# Mutating an antibody Fv against a GatB/YqeY domain-containing protein

A helical surface rich in lysine and arginine poses a particular chemical problem. Its charges invite acidic partners, yet a salt bridge must repay the cost of stripping water from both groups. Methionine and phenylalanine lie among the charges and offer nonpolar contact, so a binder has to place oily and polar groups close together without burying either in unsuitable surroundings.

The target presenting this surface is a GatB/YqeY domain-containing protein from Lactobacillales, and the sequence shown may be a single domain of it.

Target sequence: MALLDQLNTDMKVAMKAKDKFKLSVIRMLKAAVQNAEINKGSALSEDEEIELLARELKQRKESEAEFRQADGNAIQTVAKKYLG

Starting antibody Fv: VH: QVQLQQSDAELVKPGASVKISCKASGYTFTRFPMHWAKQKPEQGLEWIGYIDPAIGTAKYNEKFKGKATLTADKSSSTAYMQLNSLTSEDSAVYFCKREAEDHWGQGTTLTVSS VL: DIQMTQSPASLSVSVGETVTITCRASENIYDELAWYQQKQGKSPQLLVYAGDVLEDGVPSRFSGSGSGTQYSLKINSLQSEDFGSYYCQHMYRPPDTFGGGTRLEIK

The predicted pose of the binder on its target:
């Protein structure tokens, strides 16, 4: 579908830029779309694709913020030690 | 620098279970799914599956469903693979590797012997 | 499942020669293919990803090429440290299947 084609294109851009994290995010978004299409039994509509992506990206931002709070406090502590 | 440190070699009896660990350091653990692969001595590699630590979901090669269970502990930045109902066919070296293919653990040798 | 057919299974070659290893996917994998080198007793090491992107730190005598269903790894001016096993892997759609491997031996 159009979203999978765009994700494949963006993945190639991320690969060429050697952006490993962006690559990982795009792969996980592709997997989510593929799984949703299997569950539905057909291709997603454009609105369904957009809603899925928004949900997936939100979940990952929330998880990263939670992990960053747990480990990011250590980084902030070190920064305060050297920067005042 | 990214490092994936796996648990030590295991020698176990048939029918037992083992849990192999893969401790990640040098990057944000939840940013990359952790993949697992099996390699029998002097043979090729088989993909087992991955665990996505950001959302807690796993994907499995159908061949390994029921055999392997993949989990992750965010607080310790550690991925785990449990192998159940072990037989001699499970004797192999098991690797973890990070999504994006660029870092592999050192391997954990599992020997299943009666 | 996407099958990866890797050839040749083994090669016996001399230092200084040029080697080409191929992988064929049973369907389009959209350049989501990696090449690894594995020395005996060691974990695999990434050489090339995205079909043709050389991983940082890998000697420029290694190169990847191909698209669609056909991919190749080329080693120019083979060095003694290059012998070992080589594998391709796709990561387009689970299961992320490996090729059968190529053992590269010194003649």
């Amino acid at each position: 579908m159009a979203l999978l084609d765009q994700l494949n294109t963006d993945m190639k851009v991320a690969m060429k830029a050697k952006d490993k994290f962006k690559l990982s995010v795009i792969r996980m978004l592709k997997a989510a779309v593929q799984n949703a299409e299997i569950n539905k039994g057909s291709a997603l509509s454009e609105d369904e694709e957009i809603e899925l992506l928004a949900r997936e990206l939100k979940q990952r931002k929330e998880s990263e913020a939670e992990f960053r709070q747990a480990d990011g406090n250590a980084i902030q502590t070190v920064a305060k030690k050297y920067l005042g | 620098q990214v490092q994936l440190q796996q648990s030590d070699a295991e020698l176990v009896k048939p029918g037992a279970s083992v849990k192999i660990s893969c401790k990640a350091s040098g990057y944000t653990f939840t940013r990359f799914p952790m993949h697992w692969a099996k390699q029998k001595p002097e043979q090729g590699l088989e993909w087992i599956g991955y665990i996505d630590p950001a959302i807690g979901t796993a994907k499995y090669n159908e061949k390994f469903k029921g055999k392997a269970t993949l989990t992750a502990d965010k607080s310790s930045s550690t991925a785990y693979m449990q192998l159940n109902s072990l037989t001699s066919e499970d004797s192999a070296v098991y690797f973890c590797k990070r999504e994006a293919e660029d870092h592999w653990g050192q391997g954990t040798t599992l020997t299943v012997s009666s | 499942d996407i099958q990866m057919t890797q050839s040749p299974a083994s090669l016996s070659v001399s230092v200084g020669e040029t080697v080409t290893i191929t992988c064929r996917a049973s369907e389009n994998i959209y350049d989501e293919l990696a090449w690894y080198q594995q020395k005996q007793g060691k974990s695999p090491q990434l050489l090339v990803y995205a079909g043709d992107v050389l991983e940082d730190g890998v000697p420029s005598r290694f190169s990847g090429s191909g698209s669609g269903t056909q991919y190749s790894l080329k080693i120019n001016s083979l060095q003694s440290e290059d012998f070992g096993s080589y594998y391709c892997q796709h990561m387009y759609r689970p299961p992320d299947t490996f090729g059968g491997g190529t053992r590269l031996e010194i003649k």

All structures and changes in binding described here come from computer prediction, with no laboratory measurement. Residues are numbered sequentially along each chain, not by an antibody numbering scheme. Each variant is built from and compared with the current lead, the best design up to that point.

## Heavy-chain P33→T and light-chain L54→I

Combining heavy-chain P33→T with light-chain L54→I is predicted to be tolerated, with little change in binding. In CDR-H1, the proline ring rests against target M28, whereas threonine finds no consistent partner. In CDR-L2, leucine and isoleucine both merely graze target K18. The proline contact therefore seems dispensable in this setting. The starting design remains the current lead.

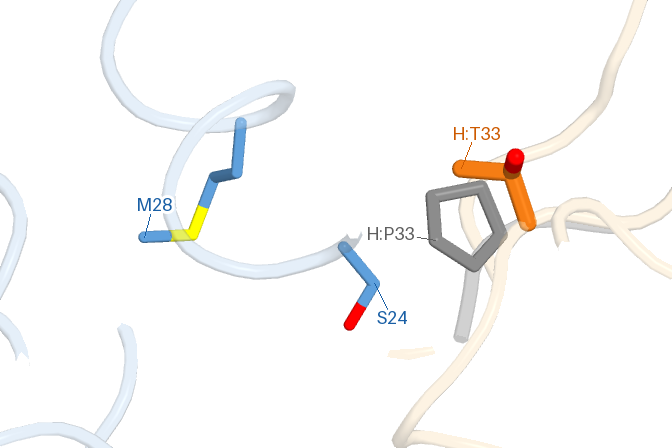
Heavy-chain P33→T near target S24 and M28, with the old side chain in gray, the new one in orange and target residues in blue. Throughout, dashed lines are the polar contacts of just the one model drawn; the text goes by what most predictions agree on, which may be fewer bonds.

## Light-chain D52→Q

The light-chain mutation D52→Q is computed to be roughly neutral. This CDR-L2 aspartate forms a salt bridge with target K16, and the uncharged glutamine makes no lasting contact. Elsewhere, heavy-chain E99 gains a backbone hydrogen bond to target R27, and light-chain Y30 meets target N8. Either these gains compensate or the salt bridge is worth little, as is common for ion pairs exposed to water. The mutation is not kept.

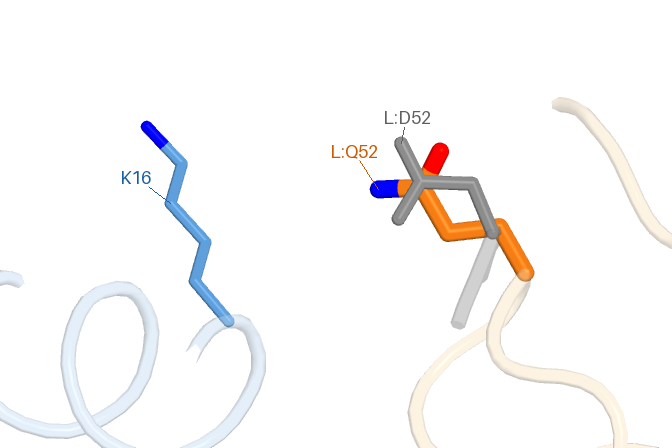
Light-chain D52→Q beside target K16.

## Heavy-chain R31→D and E99→D

Together, heavy-chain R31→D and E99→D are predicted to boost binding. The CDR-H1 arginine touches target F21 and makes a backbone hydrogen bond to target S24, but it also brings a positive charge close to target R68. Aspartate gives up that hydrogen bond, keeps the F21 contact and removes the like-charge pairing.

In CDR-H3, shortening glutamate to aspartate preserves the salt bridge with target R27, adds a backbone hydrogen bond to it, and turns a simple contact with target S24 into a hydrogen bond. Relief of repulsion and better polar geometry are both plausible causes, and this variant cannot separate them. Although light-chain D52 and D56 lose their salt bridges to target K16 and K18, it becomes the current lead.

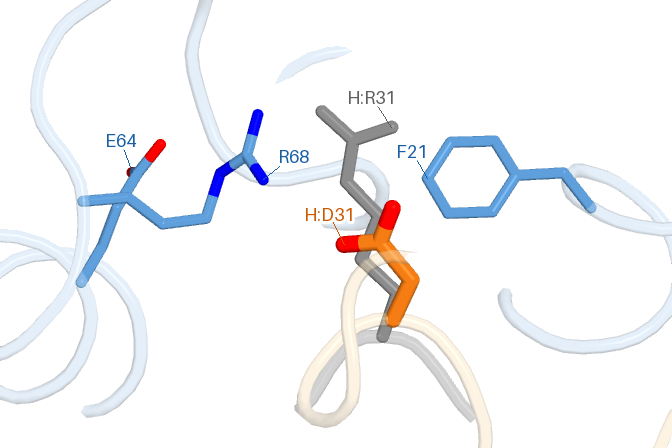
Heavy-chain R31→D with target F21, E64 and R68.

## Heavy-chain P33→H and light-chain E32→Y

Pairing heavy-chain P33→H with light-chain E32→Y is computed to be unfavorable. Histidine maintains the contact with target M28. The CDR-L1 glutamate lies against target M11 and M15 while forming salt bridges with target R27 and K30. Tyrosine retains the methionine contacts and hydrogen-bonds to target N8, but it cannot supply the negative charge.

Losing those ion pairs is a likely cost, although the histidine may contribute, and heavy-chain D99 also loses its hydrogen bond to target S24. Neither mutation is carried forward.

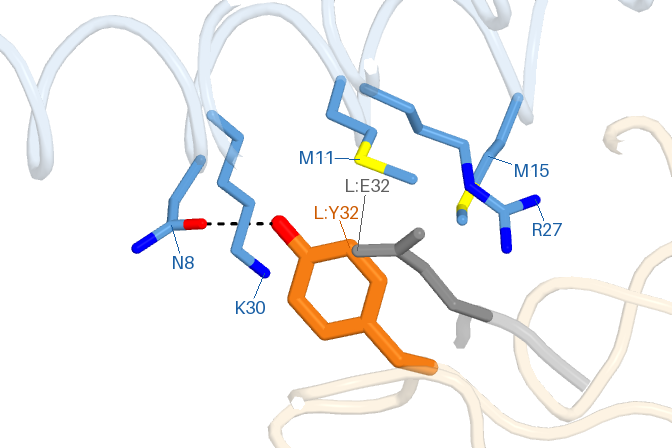
Light-chain E32→Y among target N8, M11, M15, R27 and K30.

## Heavy-chain F32→L and light-chain V53→R

Heavy-chain F32→L with light-chain V53→R is predicted to destabilize the complex. The broad CDR-H1 phenylalanine spans target K20, F21 and S24, while the smaller leucine reaches only F21. In CDR-L2, valine lies against target K18, and the arginine replacing it sits next to the like charge of target K16. Light-chain Y49 also shifts from target K20 to K18. Reduced packing and added repulsion could each explain the result, and the current lead stands.

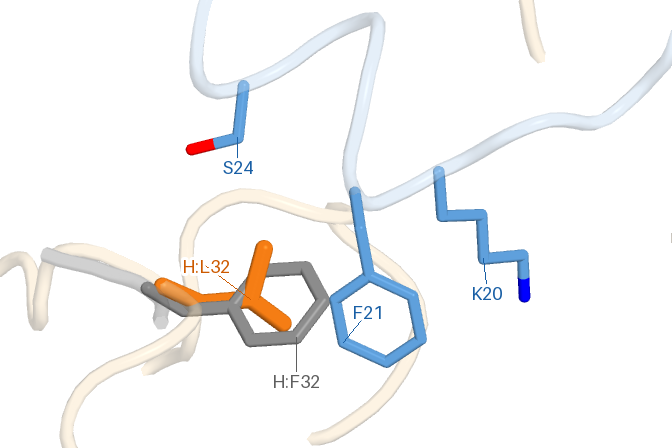
Heavy-chain F32→L facing target K20, F21 and S24.

## Light-chain D96→Y

On its own, light-chain D96→Y is predicted to be advantageous. The CDR-L3 aspartate has no persistent target partner, and tyrosine extends just far enough to brush target R27, M28 and A31. Light-chain M91 gains a backbone hydrogen bond to target R27 and light-chain D56 regains target K18, while heavy-chain K59 and D99 lose hydrogen bonds to target N35 and R27, respectively.

Such light contacts explain the gain only in part. One reasonable inference is that a neutral ring suits this partly nonpolar patch better than an unpaired carboxylate does. This variant takes over as the current lead.

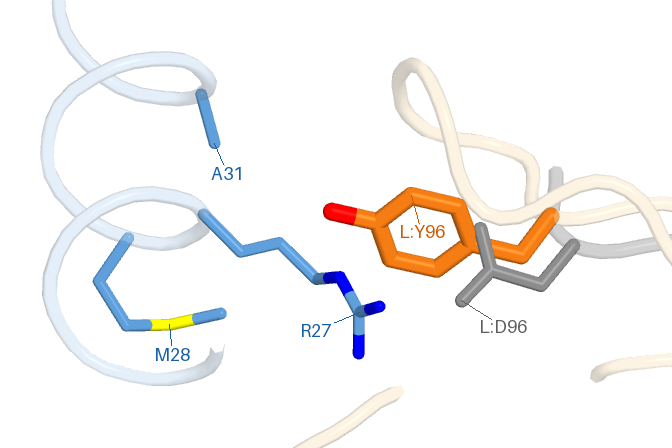
Light-chain D96→Y near target R27, M28 and A31.

## Heavy-chain A100→W and light-chain Y96→R

Introducing heavy-chain A100→W and light-chain Y96→R is predicted to be severely damaging. Beforehand, the CDR-H3 alanine fits against target K20 and the tyrosine skims target R27, M28 and A31. Afterward, the model cannot place the antibody reliably, so no new contacts can be described. Tryptophan may be too large for the alanine's space, and arginine may be repelled by target R27, but both ideas are conjecture. The pair is discarded.

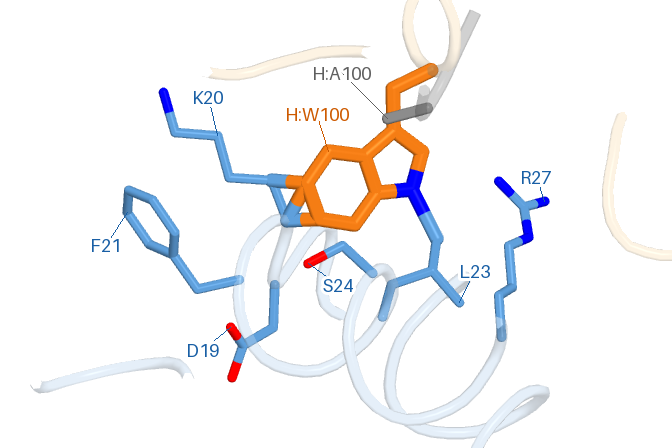
Heavy-chain A100→W with target K20, L23, S24 and R27 among the residues drawn.

## Heavy-chain D99→N

Heavy-chain D99→N is predicted to leave binding essentially unchanged. Asparagine has nearly the shape of aspartate without its charge. It gives up the salt bridge with target R27, keeps the hydrogen bond to target S24 and makes a backbone hydrogen bond to R27. A short hydrogen-bonding group thus seems to matter more here than a negative charge. The current lead keeps its aspartate.

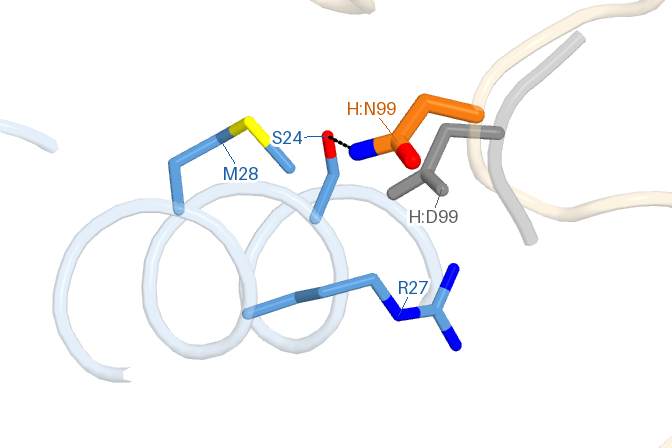
Heavy-chain D99→N with target S24, R27 and M28.

## Heavy-chain D99→H

At the same position, heavy-chain D99→H is predicted to diminish binding. Histidine presses against target S24, R27 and M28 and makes a backbone hydrogen bond to R27, while light-chain Y92 gains a hydrogen bond to target Q34. However, both the R27 salt bridge and the S24 hydrogen bond disappear.

Since asparagine manages without the salt bridge, the missing hydrogen bond or the bulk of the ring is the likelier cause. Touching more of the target does not ensure a better fit, and aspartate stays.

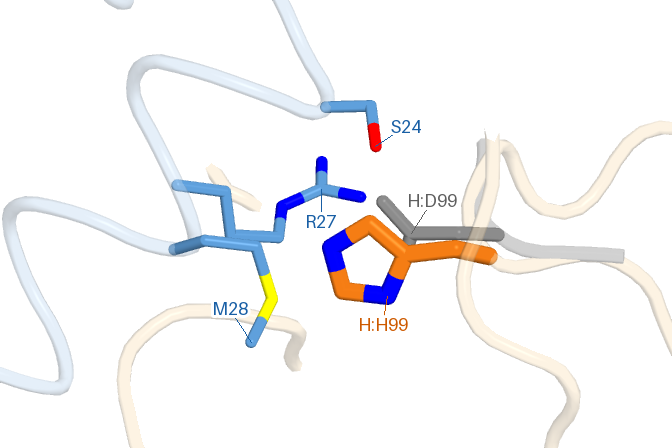
Heavy-chain D99→H against target S24, R27 and M28.

## Heavy-chain A54→M and I55→V

The CDR-H2 pair, heavy-chain A54→M and I55→V, is predicted to be tolerated without a clear gain. Methionine exchanges the alanine's backbone hydrogen bond to target S63 for packing against target R60 and S63. Valine touches target Q59 and R60 just as isoleucine does, and heavy-chain Y50 loses contact with target M28. This loop seems to accept nonpolar side chains of different sizes, though opposing effects could be cancelling. The current lead is unchanged.

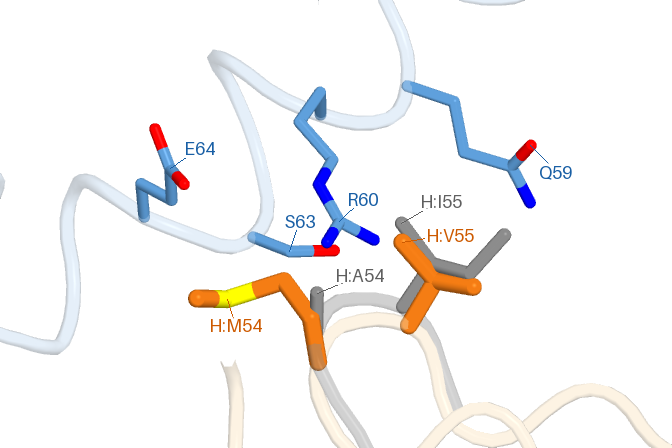
Heavy-chain I55→V and A54→M beside target Q59, R60, S63 and E64.

## Heavy-chain Y50→M and light-chain Y49→P

Heavy-chain Y50→M together with light-chain Y49→P is computed to make little difference. The methionine fails to hold the CDR-H2 tyrosine's contact with target M28. The light-chain framework tyrosine covers target K20 and L23, whereas proline hardly reaches K20, and heavy-chain D102 loses its salt bridge to that lysine.

New contacts may offset these losses: light-chain V53 meets target K16, and light-chain L54 forms a backbone hydrogen bond to target K18. Both tyrosines remain in the current lead.

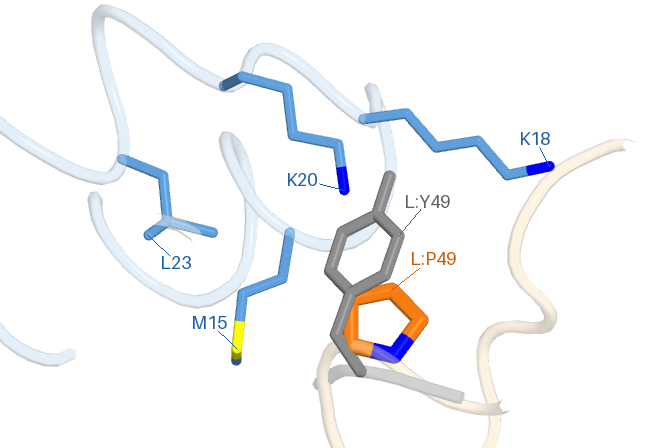
Light-chain Y49→P near target M15, K18, K20 and L23.

## Light-chain E32→F and D52→Y

With light-chain E32→F and D52→Y, the complex is predicted to be strongly destabilized. Phenylalanine still touches target M11, M15 and K30, but the glutamate's salt bridge to K30 is gone. At light-chain position 52, neither the aspartate in the current lead nor the tyrosine has a stable target contact.

Given that glutamine is tolerated at position 52, suspicion falls on position 32, where an aromatic replacement again accompanies a predicted loss. A ring may crowd the target lysine while leaving its charge unpaired, although no variant changes this position alone. Neither mutation is retained.

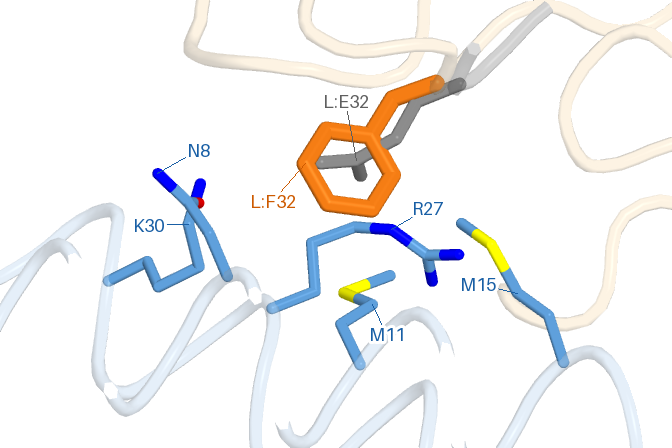
Light-chain E32→F surrounded by target N8, M11, M15, R27 and K30.

## Heavy-chain T30→R and light-chain Y30→N

The combination of heavy-chain T30→R and light-chain Y30→N is computed to be favorable. In the current lead, the CDR-H1 threonine has no regular partner. The longer arginine hydrogen-bonds to the side chain and backbone of target S63 and lies against target E64, an acidic neighbor that should suit its charge.

In CDR-L1, tyrosine only skims target N8 and M15, whereas the compact asparagine hydrogen-bonds to the backbone of target N8 and to target K12. Light-chain Y92 and heavy-chain K59 gain hydrogen bonds to target N8 and N35, respectively, while light-chain M91 loses its bond to target R27. Either mutation could account for the gain, and both enter the current lead.

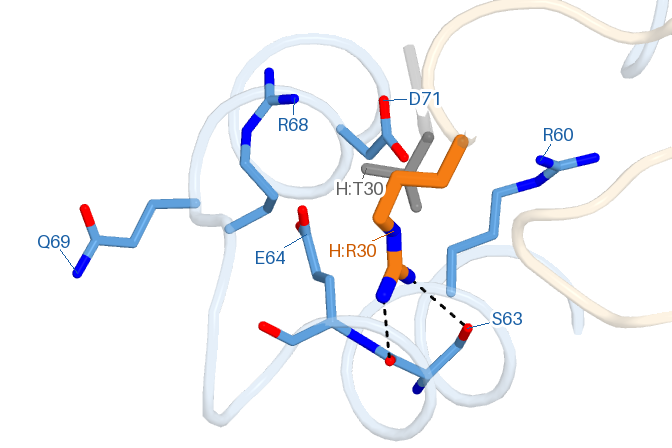
Heavy-chain T30→R with target R60, S63, E64 and R68 among the residues drawn.

## Heavy-chain A100→D and light-chain R93→K

Heavy-chain A100→D plus light-chain R93→K is predicted to be damaging. Aspartate keeps the alanine's contact with target K20 and adds a backbone hydrogen bond, yet forms no salt bridge. In CDR-L3, lysine touches target Q34 as arginine does, while neighboring light-chain Y92 loses its hydrogen bond to target N8. Confining a carboxylate without a charge partner may be costly, but the lysine cannot be ruled out. The current lead stays as it is.

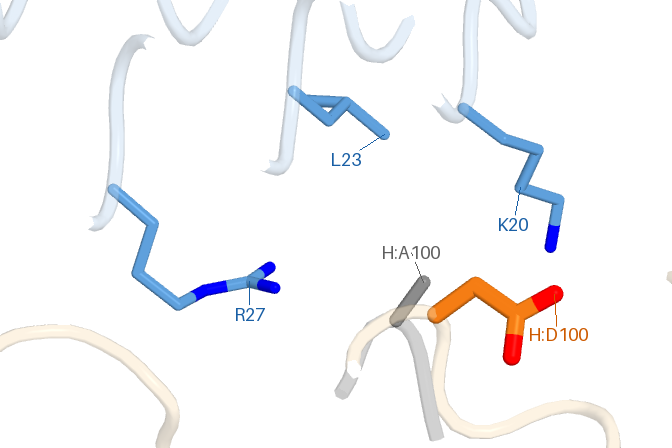
Heavy-chain A100→D next to target K20, L23 and R27.

## Heavy-chain D102→E and light-chain L54→M

For heavy-chain D102→E with light-chain L54→M, the computed effect is negligible. The longer CDR-H3 acid preserves the salt bridge with target K20 and adds some packing against it, consistent with a flexible lysine accommodating either length. Methionine, like leucine, only grazes target K18. Elsewhere, heavy-chain R30 loosens its hold on target S63, and heavy-chain D99 packs less against target R27. The mutations are not adopted.

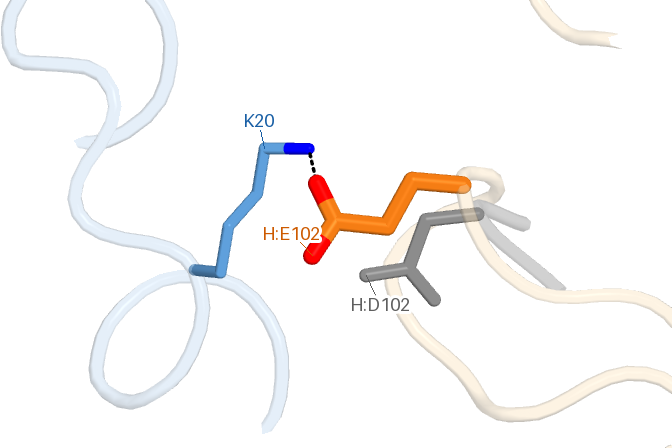
Heavy-chain D102→E beside target K20.

## The resulting design and what the target asks of a binder

The best design overall carries heavy-chain T30→R, R31→D and E99→D, with light-chain Y30→N and D96→Y. It is predicted to bind far better than the starting Fv, and its interface is modelled with confidence.

Final sequence: VH: QVQLQQSDAELVKPGASVKISCKASGYTFRDFPMHWAKQKPEQGLEWIGYIDPAIGTAKYNEKFKGKATLTADKSSSTAYMQLNSLTSEDSAVYFCKRDAEDHWGQGTTLTVSS VL: DIQMTQSPASLSVSVGETVTITCRASENINDELAWYQQKQGKSPQLLVYAGDVLEDGVPSRFSGSGSGTQYSLKINSLQSEDFGSYYCQHMYRPPYTFGGGTRLEIK

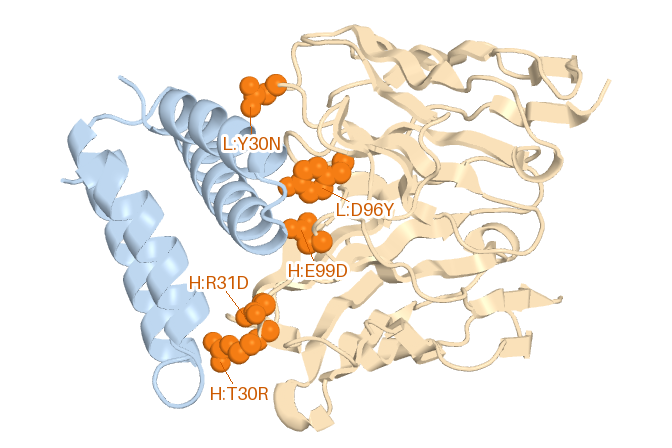
The whole final complex, with the target in pale blue, the binder in pale orange and side chains that differ from the start as orange spheres.

The predictions favor acids where they can pair directly with the target's basic residues. Light-chain E32 meets target K30, heavy-chain E101 meets target R27, and either aspartate or glutamate at heavy-chain 102 meets target K20. In the final model, heavy-chain D31 and D52 also pair with target R68 and R60. Not every ion pair appears necessary, as the one between light-chain D52 and target K16 illustrates.

Among the other contacts, the predictions favor a short hydrogen-bonding residue, aspartate or asparagine, at heavy-chain 99 facing target S24, and tyrosine at light-chain 96 near target R27. Evidence from paired mutations also supports phenylalanine at heavy-chain 32 over target K20, F21 and S24, and a small alanine at heavy-chain 100. At the edges, it supports arginine at heavy-chain 30 reaching target S63 and asparagine at light-chain 30 bonding to target N8 and K12.

Histidine at heavy-chain 99 is computed to be unfavorable by itself. With less certainty, since they come from paired mutations, the predictions also argue against aromatic rings at light-chain 32, bulk or charge at heavy-chain 100, and arginine at heavy-chain 31 or light-chain 53 and 96, where it would face the target's own positive charges.